# Substitutions in a minibinder against a GNAT acetyltransferase

The target was a GNAT superfamily N-acetyltransferase from Actinomycetes, or possibly one domain of it.

Target sequence: MTCRLIAETELSDGQDAQLRRLLAKAFPDRAEHFRRQSWWLARPQWRLILSDDGVPVAHLGIERRRVGVGDDDVYVAGIGHVCTDPAYRGRGLGLELMKHLHAVLPAPYGLLTCSPAVQGFYQAAGWAEVAPGVTMTNVYTGETIESFTHPAMVLGDNFPSGRPIDIRGLPW

Starting 64-residue minibinder: MLAERVYIKITPSKKHFKLVKKIEKEIVKRYKKDKNVKVFIFKNLEKIKGETFLVITVQTKEKD

A model of the two together, with the target as the first chain:
């Protein structure tokens, strides 16, 4: 298996098509969308892709942002679109992908939100819950929404816990 | 390569929403005229001196 960090502008049309197929399999309730577009709300700046013989089998997207943490501005790598091919379940590919992410993280902290159902996976990968949720903003209207159904998880030391987090944009 | 960055002050309203959509369409139309480049558009918020801006970042890559 090979793992590659690819800038969004360097992603070929063929690579994008492979990612659309992977994401459609991994997120069946959004499969029609992912067949047309390899990202949902916030476009990644990088893709981290784990491939088996040139075929993507695990993926995540990275977008750097300055987010609000209490009254502070904090530079983070926002992480989203995390998935593995359902046919490869039980092989530890998600944890392998997270090890590669840690090695190439383009900011002092990784930040993501996840459902409680998968929080244990991220904890096993070295992430820690830092808030019960985040404030999000629709980038088109400027309207904000607080969400407390998806805990905020951080990779990196010394991130302050228990402070309100404003991701200043759409979720990853 | 970075081609341009557009800063739009956030003022929540339906009028603001329509303005943002119009500006994004005009950016896309401008860069679509160059058939030799592929265009990538990123949108994020930035807080500058207490004001919140939508930042539209346009990057281009020469086609194969």
């Amino acid at each position: 298996m090979t793992c590659r960090l690819i800038a969004e502008t360097e992603l070929s049309d063929g690579q994008d098509a492979q990612l659309r197929r992977l994401l459609a399999k991994a997120f069946p309730d959004r499969a029609e969308h992912f067949r047309r577009q390899s990202w949902w709300l916030a476009r990644p700046q990088w893709r981290l892709i784990l491939s088996d013989d040139g075929v993507p089998v695990a993926h995540l997207g990275i977008e750097r942002r300055r987010v609000g943490v209490g009254d502070d501005d904090v530079y983070v790598a926002g992480i989203g679109h995390v998935c593995t091919d359902p046919a490869y379940r039980g092989r530890g590919l998600g944890l392998e992908l997270m090890k590669h992410l840690h090695a190439v993280l383009p900011a002092p902290y990784g930040l993501l939100t996840c459902s409680p159902a998968v929080q244990g996976f991220y904890q096993a990968a070295g992430w820690a819950e830092v808030a019960p949720g985040v404030t999000m903003t629709n980038v088109y209207t400027g309207e904000t929404i607080e969400s407390f159904t998806h805990p905020a998880m951080v990779l990196g030391d010394n991130f302050p816990s228990g402070r309100p987090i404003d991701i200043r944009g759409l979720p990853w | 390569m970075l081609a341009e960055r557009v800063y739009i002050k956030i003022t929540p309203s339906k009028k603001h929403f329509k303005l943002v959509k119009k500006i994004e369409k005009e950016i896309v139309k401008r860069y679509k005229k160059d058939k030799n480049v592929k265009v990538f558009i990123f949108k994020n918020l930035e807080k500058i001196k207490g004001e919140t801006f939508l930042v539209i970042t346009v990057q281009t890559k020469e086609k194969d």

The starting design spanned two patches of the target. At one, binder helix 1 set Phe17, Val20, Lys21 and Glu24 around the target's loop residue Tyr140, while binder Leu45 made a backbone hydrogen bond to target Arg168. At the other, Phe40 and Phe42 of binder strand 2 lay against target Glu8 and Arg43, and binder Lys38 and Lys61 formed salt bridges with target Asp13 and Glu10, respectively.

All structures and outcomes here were computed, and experiments might show otherwise. Each candidate was made from, and compared with, the best design so far, called the incumbent.

1. Taken alone, P12F was predicted to bind less tightly than the incumbent. Binder loop residue Pro12 had rested on target Gly142, which phenylalanine only grazed, and binder Ile10 and Val20 lost their packing on the same target loop. The larger ring may have fitted poorly there.

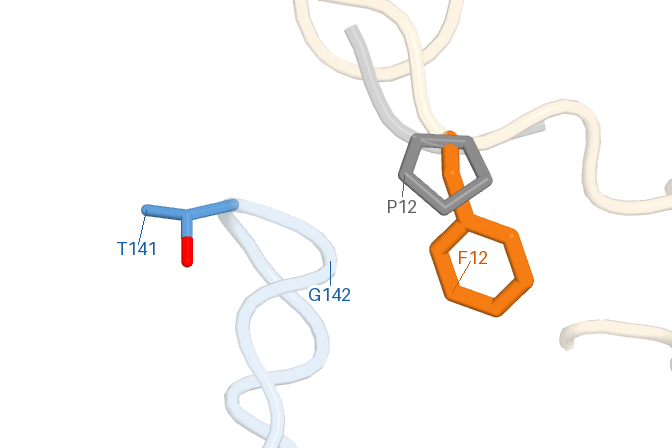
P12F near target Thr141 and Gly142, with the old side chain gray, the new one orange and target residues blue. Throughout, dashed lines are the polar contacts of just the one model drawn; the discussion ignores those that don't recur across predictions.

2. P12Y, F17L and V39Q: a far worse binder, by prediction. Binder Pro12 and Phe17 had covered target Tyr140 through Gly142, while Val39 on binder strand 2 had only brushed target Arg43. The candidate could not be placed reliably, so no single substitution could be blamed.

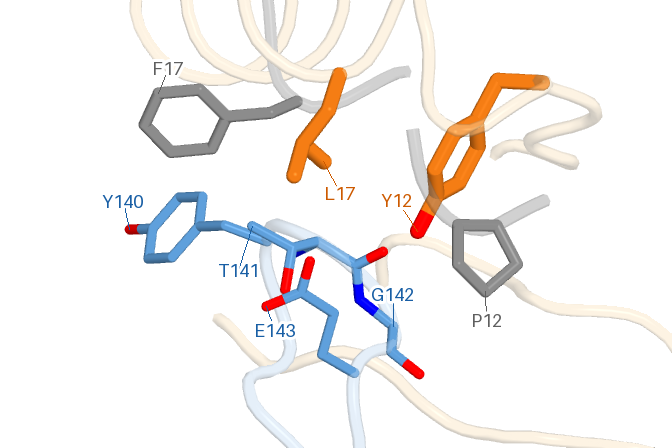
F17L and P12Y laid onto the earlier design's pose, near target Tyr140 through Glu143.

3. The thing to know about E24G, K38E and F42S was that together they greatly weakened the modelled interaction. No dependable pose emerged. They removed the side chain that hydrogen-bonded to target Tyr140, reversed the charge facing target Asp13 and took a ring away from target Arg43, any of which could have mattered.

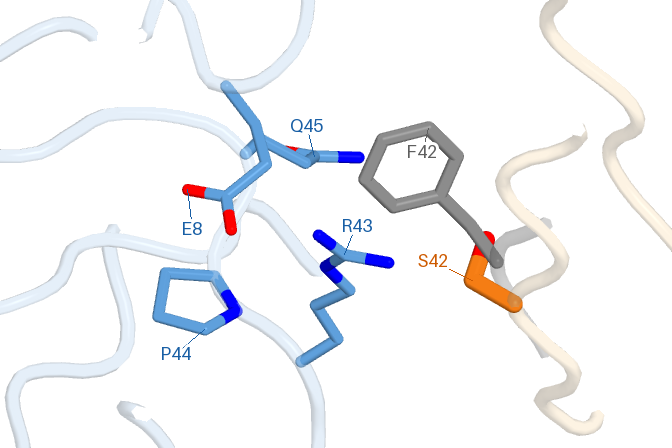
F42S near target Glu8, Arg43, Pro44 and Gln45.

4. The H16F, F42K and K61I changes seemed to hurt predicted binding badly, leaving the pose uncertain. His16 on binder helix 1 had been peripheral, so likelier causes were losing the ring of binder Phe42 or the charge that paired binder Lys61 with target Glu10.

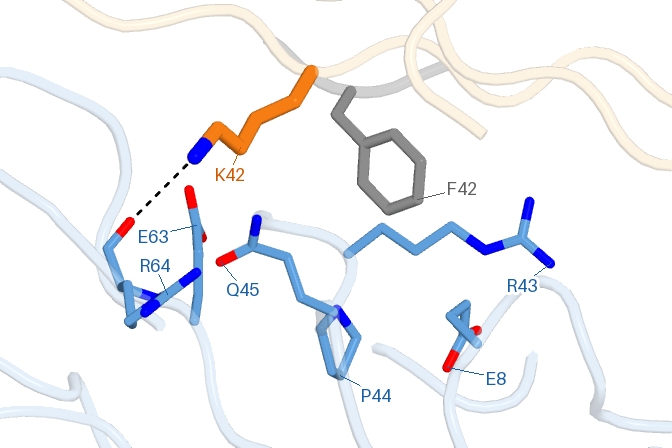
F42K near target Glu8, Arg43, Gln45 and Glu63.

5. Taken alone, F40D was expected to bind far less tightly than the incumbent. Binder Phe40 had lain across target Glu8, Thr9 and Arg43, and with aspartate no convincing placement was found. Trading a broad nonpolar surface for a negative charge near a glutamate was probably costly.

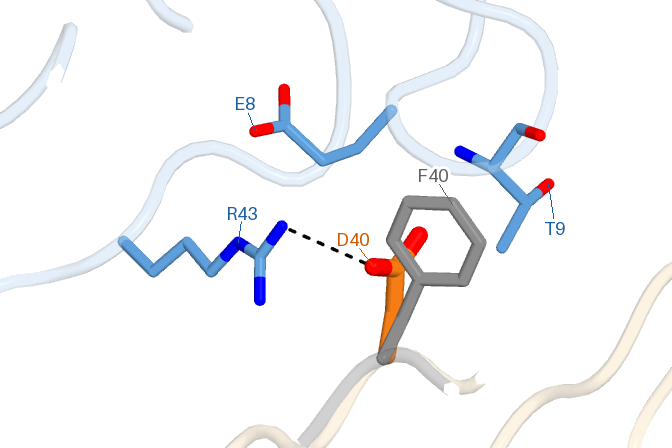
F40D near target Glu8, Thr9 and Arg43.

6. F17Y, E24F and F40M: a much poorer predicted binder. These altered both patches at once, replacing partners of target Tyr140 and the ring against target Thr9. Without a trustworthy pose, the contacts could not say which mattered.

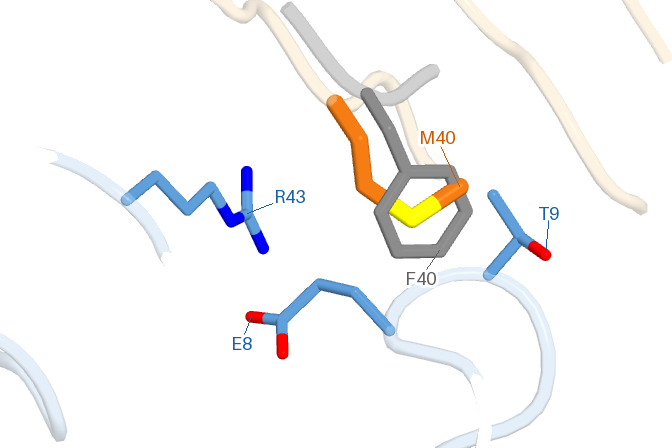
F40M near target Glu8, Thr9 and Arg43.

7. The thing to know about K43P was that it strengthened the predicted interaction, giving a new incumbent. Lys43 on binder strand 2 had packed against and hydrogen-bonded to target Tyr140, whereas proline sat against target Val139. Binder Phe17 moved from target Tyr140 to Val139 and Gly142, binder Glu24 added packing on Tyr140, and binder Ile10 and Pro12 left Gly142. A compact nonpolar residue plausibly suited the valine and let the helix resettle.

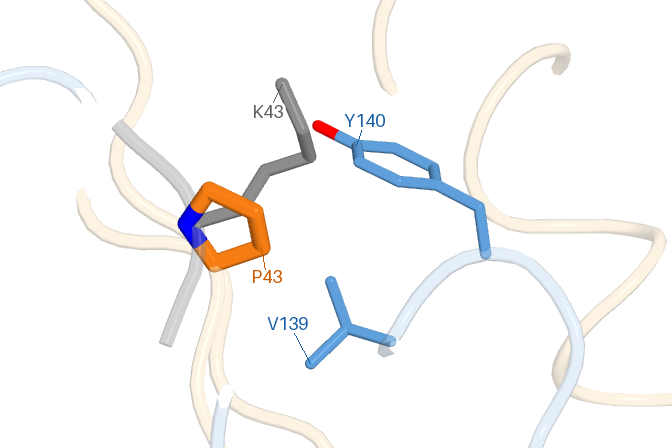
K43P near target Val139 and Tyr140.

8. The F17I change seemed to hurt modelled binding severely. Binder Phe17 had spanned target Val139, Thr141 and Gly142, but isoleucine reached only Thr141. Despite some packing gained elsewhere, binder Lys21 left target Tyr140 and the backbone bond to target Arg168 disappeared. A shorter, branched side chain apparently could not replace the flat ring.

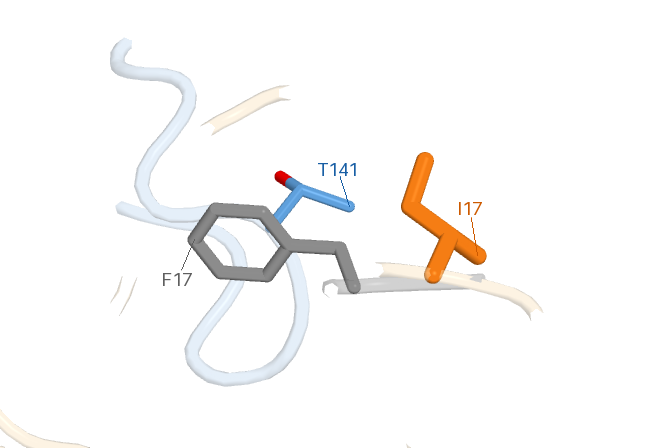
F17I near target Thr141, with the old binder laid onto the new pose.

9. Taken together, M1E, E24F and K38M were predicted to loosen binding greatly. Binder residue 1 lost its contact with target Thr9, binder Phe24 touched target Tyr140 without hydrogen bonding, and neutral binder Met38 could not pair with target Asp13. The pose shifted, and binder Val20 and Lys21 came off Tyr140, suggesting that the polar contacts had helped align the binder.

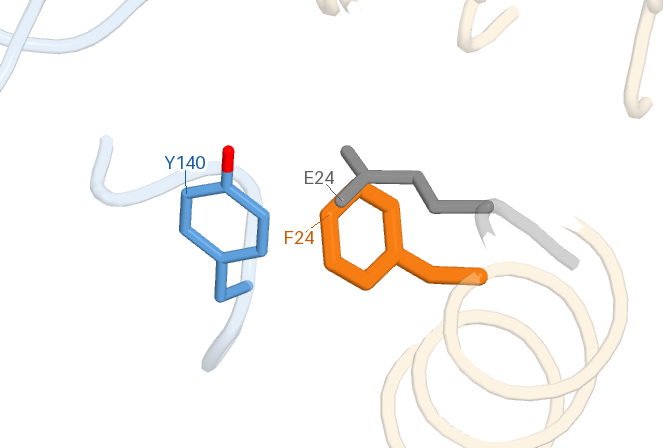
E24F near target Tyr140.

10. F17M, F42W and P43D: a worse binder, as computed. Binder Trp42 packed broadly and hydrogen-bonded to the backbone of target Arg43 and Pro44. However, binder Met17 kept only target Thr141, binder Asp43 hardly reached target Val139, and binder Val20 and Glu24 released target Tyr140. Losses at one patch seemingly outweighed gains at the other.

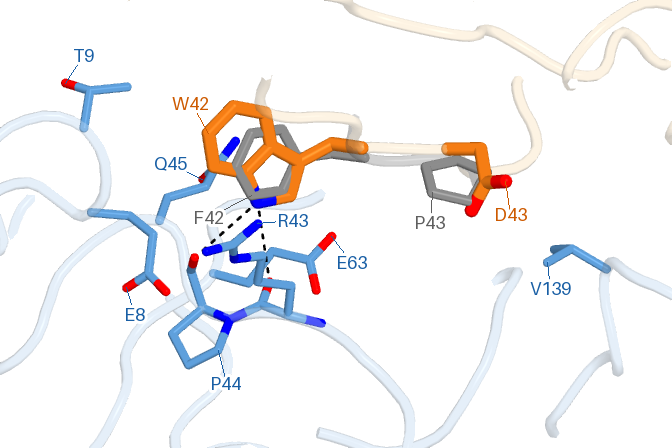
F42W and P43D near target Glu8, Arg43, Pro44, Gln45 and Val139.

11. The thing to know about L19E was that it strengthened the modelled interaction, and it joined K43P in the incumbent. Neither side chain at this helix 1 position touched the target consistently, although binder Lys47 gained packing on target Arg168. The contacts did not clearly explain the gain; glutamate may simply have suited this lysine-rich helix.

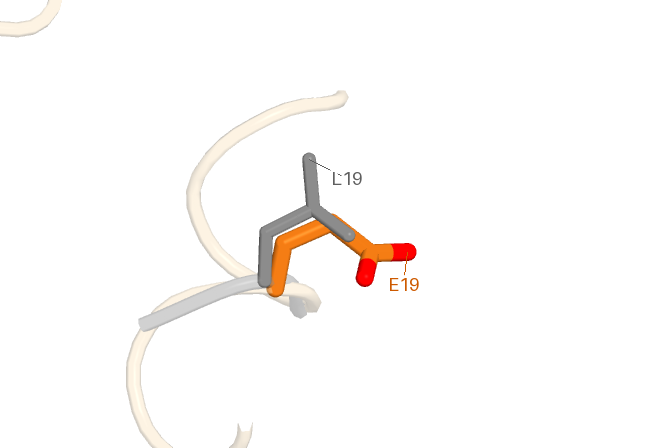
L19E, with no target residue close enough to be drawn.

12. The F17I change, made on the new incumbent, again seemed to hurt predicted binding badly. Isoleucine held only target Thr141, and binder Lys21 again left target Tyr140. New packing by binder Pro43 and Leu45 did not compensate, reinforcing the inference that hydrophobicity alone was insufficient at position 17.

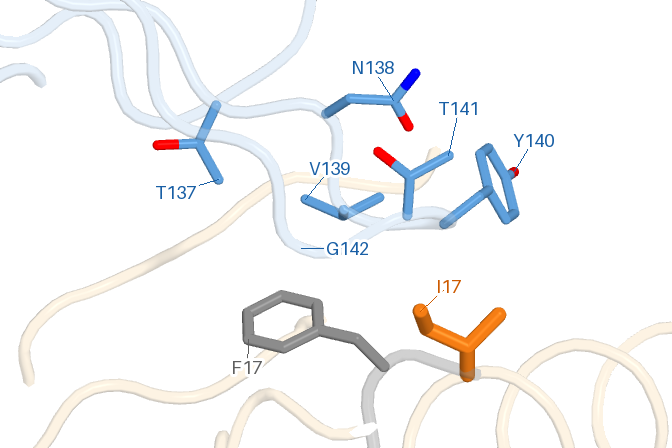
F17I near target Thr137 through Gly142.

13. Taken alone, F17S was expected to bind much less tightly than the incumbent. Serine kept target Thr141 but lost Val139 and Gly142, and binder Leu45 lost its backbone bond to target Arg168. Like isoleucine, serine presumably lacked the ring's reach.

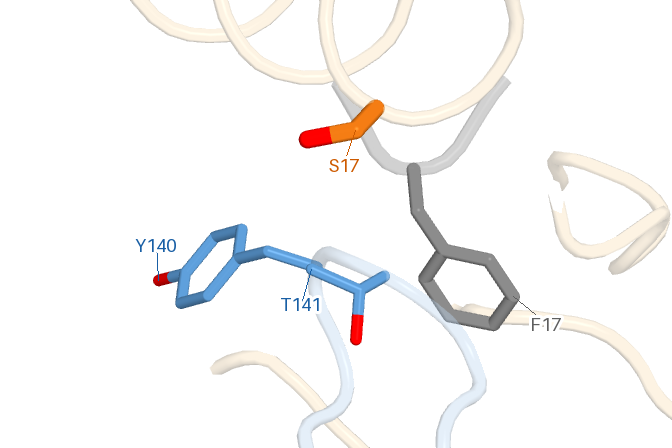
F17S near target Tyr140 and Thr141, with the old binder laid onto the new pose.

14. P12K, H16N and L54V: a better predicted binder, with all three carried forward. Binder positions 12 and 16 made no lasting target contact before or after, and shortening Leu54 on binder strand 3 reduced its contact with target Val139. The contacts left the improvement unexplained, and no substitution could be credited alone.

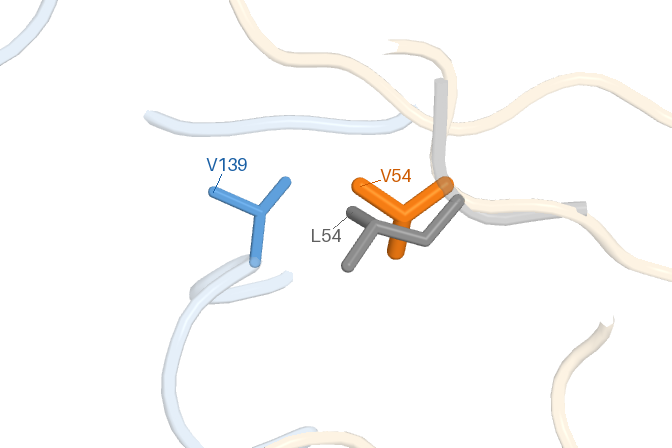
L54V near target Val139.

15. The thing to know about F17E, Q59L and K61R was that they sharply weakened the computed interaction. Binder Glu17 made a backbone bond to target Tyr140 but gave up Val139 and Gly142. On binder strand 3, Leu59 still met target Thr9, while Arg61 exchanged the salt bridge for hydrogen bonds to the backbone of target Thr9 and Leu11. The pose moved and the backbone bond to target Arg168 broke, so the new bonds apparently did not repay the losses.

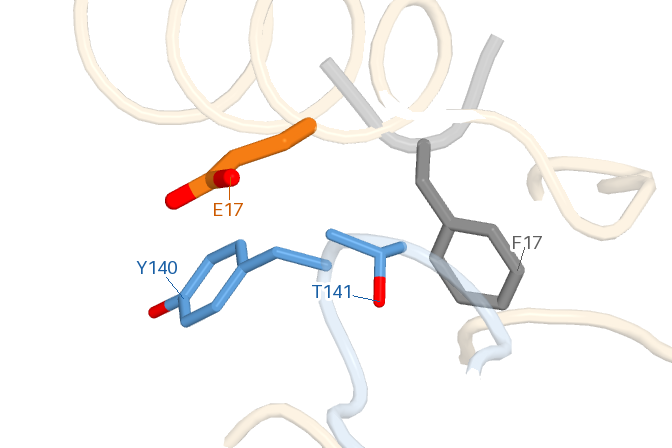
F17E near target Tyr140 and Thr141, with the old binder laid onto the new pose.

16. The I8V, N44H and K49N changes seemed to do almost nothing to predicted binding, and the incumbent stayed. Binder positions 8, on strand 1, and 49, in a loop, had no regular target partners. Binder His44, like the asparagine before it, merely skimmed target Val139 and Arg168.

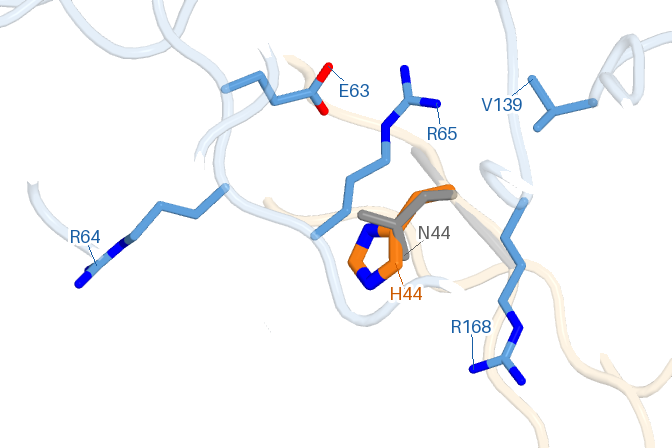
N44H near target Glu63, Arg65, Val139 and Arg168.

17. Taken together, F17S, F40T and F42Y were predicted to loosen binding. Binder Ser17 bonded to the backbone of target Tyr140 but lost Val139 and Gly142, and binder Lys38 traded its salt bridge for bonds to the target backbone. Binder Thr40 kept the phenylalanine's partners, while binder Tyr42 reached target Glu63 and bonded to the backbone of target Pro44. The penalty was milder than for F17S alone, hinting at compensation, though the incumbents differed.

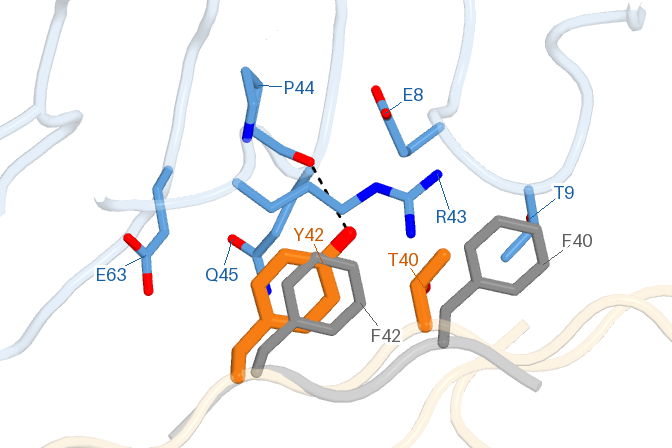
F42Y and F40T near target Glu8, Thr9, Arg43, Pro44, Gln45 and Glu63.

The best design was candidate 14, carrying P12K, H16N, L19E, K43P and L54V. It was predicted to bind far better than the start, with a confidently modelled interface.

Final sequence: MLAERVYIKITKSKKNFKEVKKIEKEIVKRYKKDKNVKVFIFPNLEKIKGETFVVITVQTKEKD

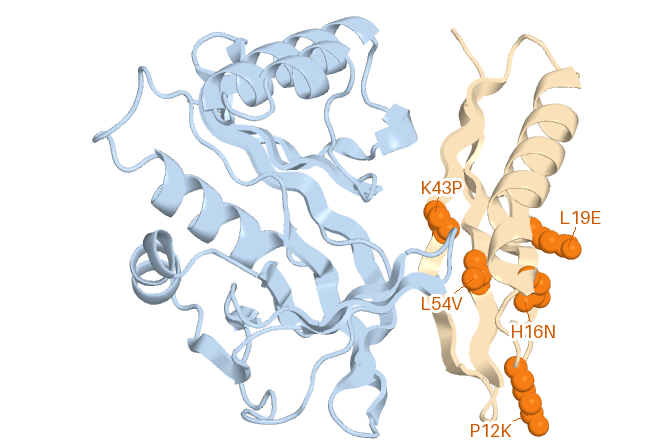
The whole final complex, with the target pale blue, the binder pale orange and side chains that differ from the start as orange spheres.

At the target's Val139 to Gly142 loop, the predictions favored phenylalanine at binder position 17, compact proline at 43, and binder Val20, Lys21 and a hydrogen-bonding Glu24 around target Tyr140. Nearby, the best design held target Arg168 through the backbone of binder Leu45 and paired binder Glu46 with target Arg66.

At the other patch, they favored rings at binder positions 40 and 42 against target Glu8 and Arg43, with lysines at 38 and 61 facing target Asp13 and Glu10, although only position 40 was tested alone. Tryptophan and tyrosine at 42 added contacts but remained unproven. Away from the interface, glutamate was preferred to leucine at binder position 19. The predictions argued against shrinking binder Phe17, placing aspartate at binder position 40 and, less certainly, giving up the salt bridges or the hydrogen bond from binder Glu24.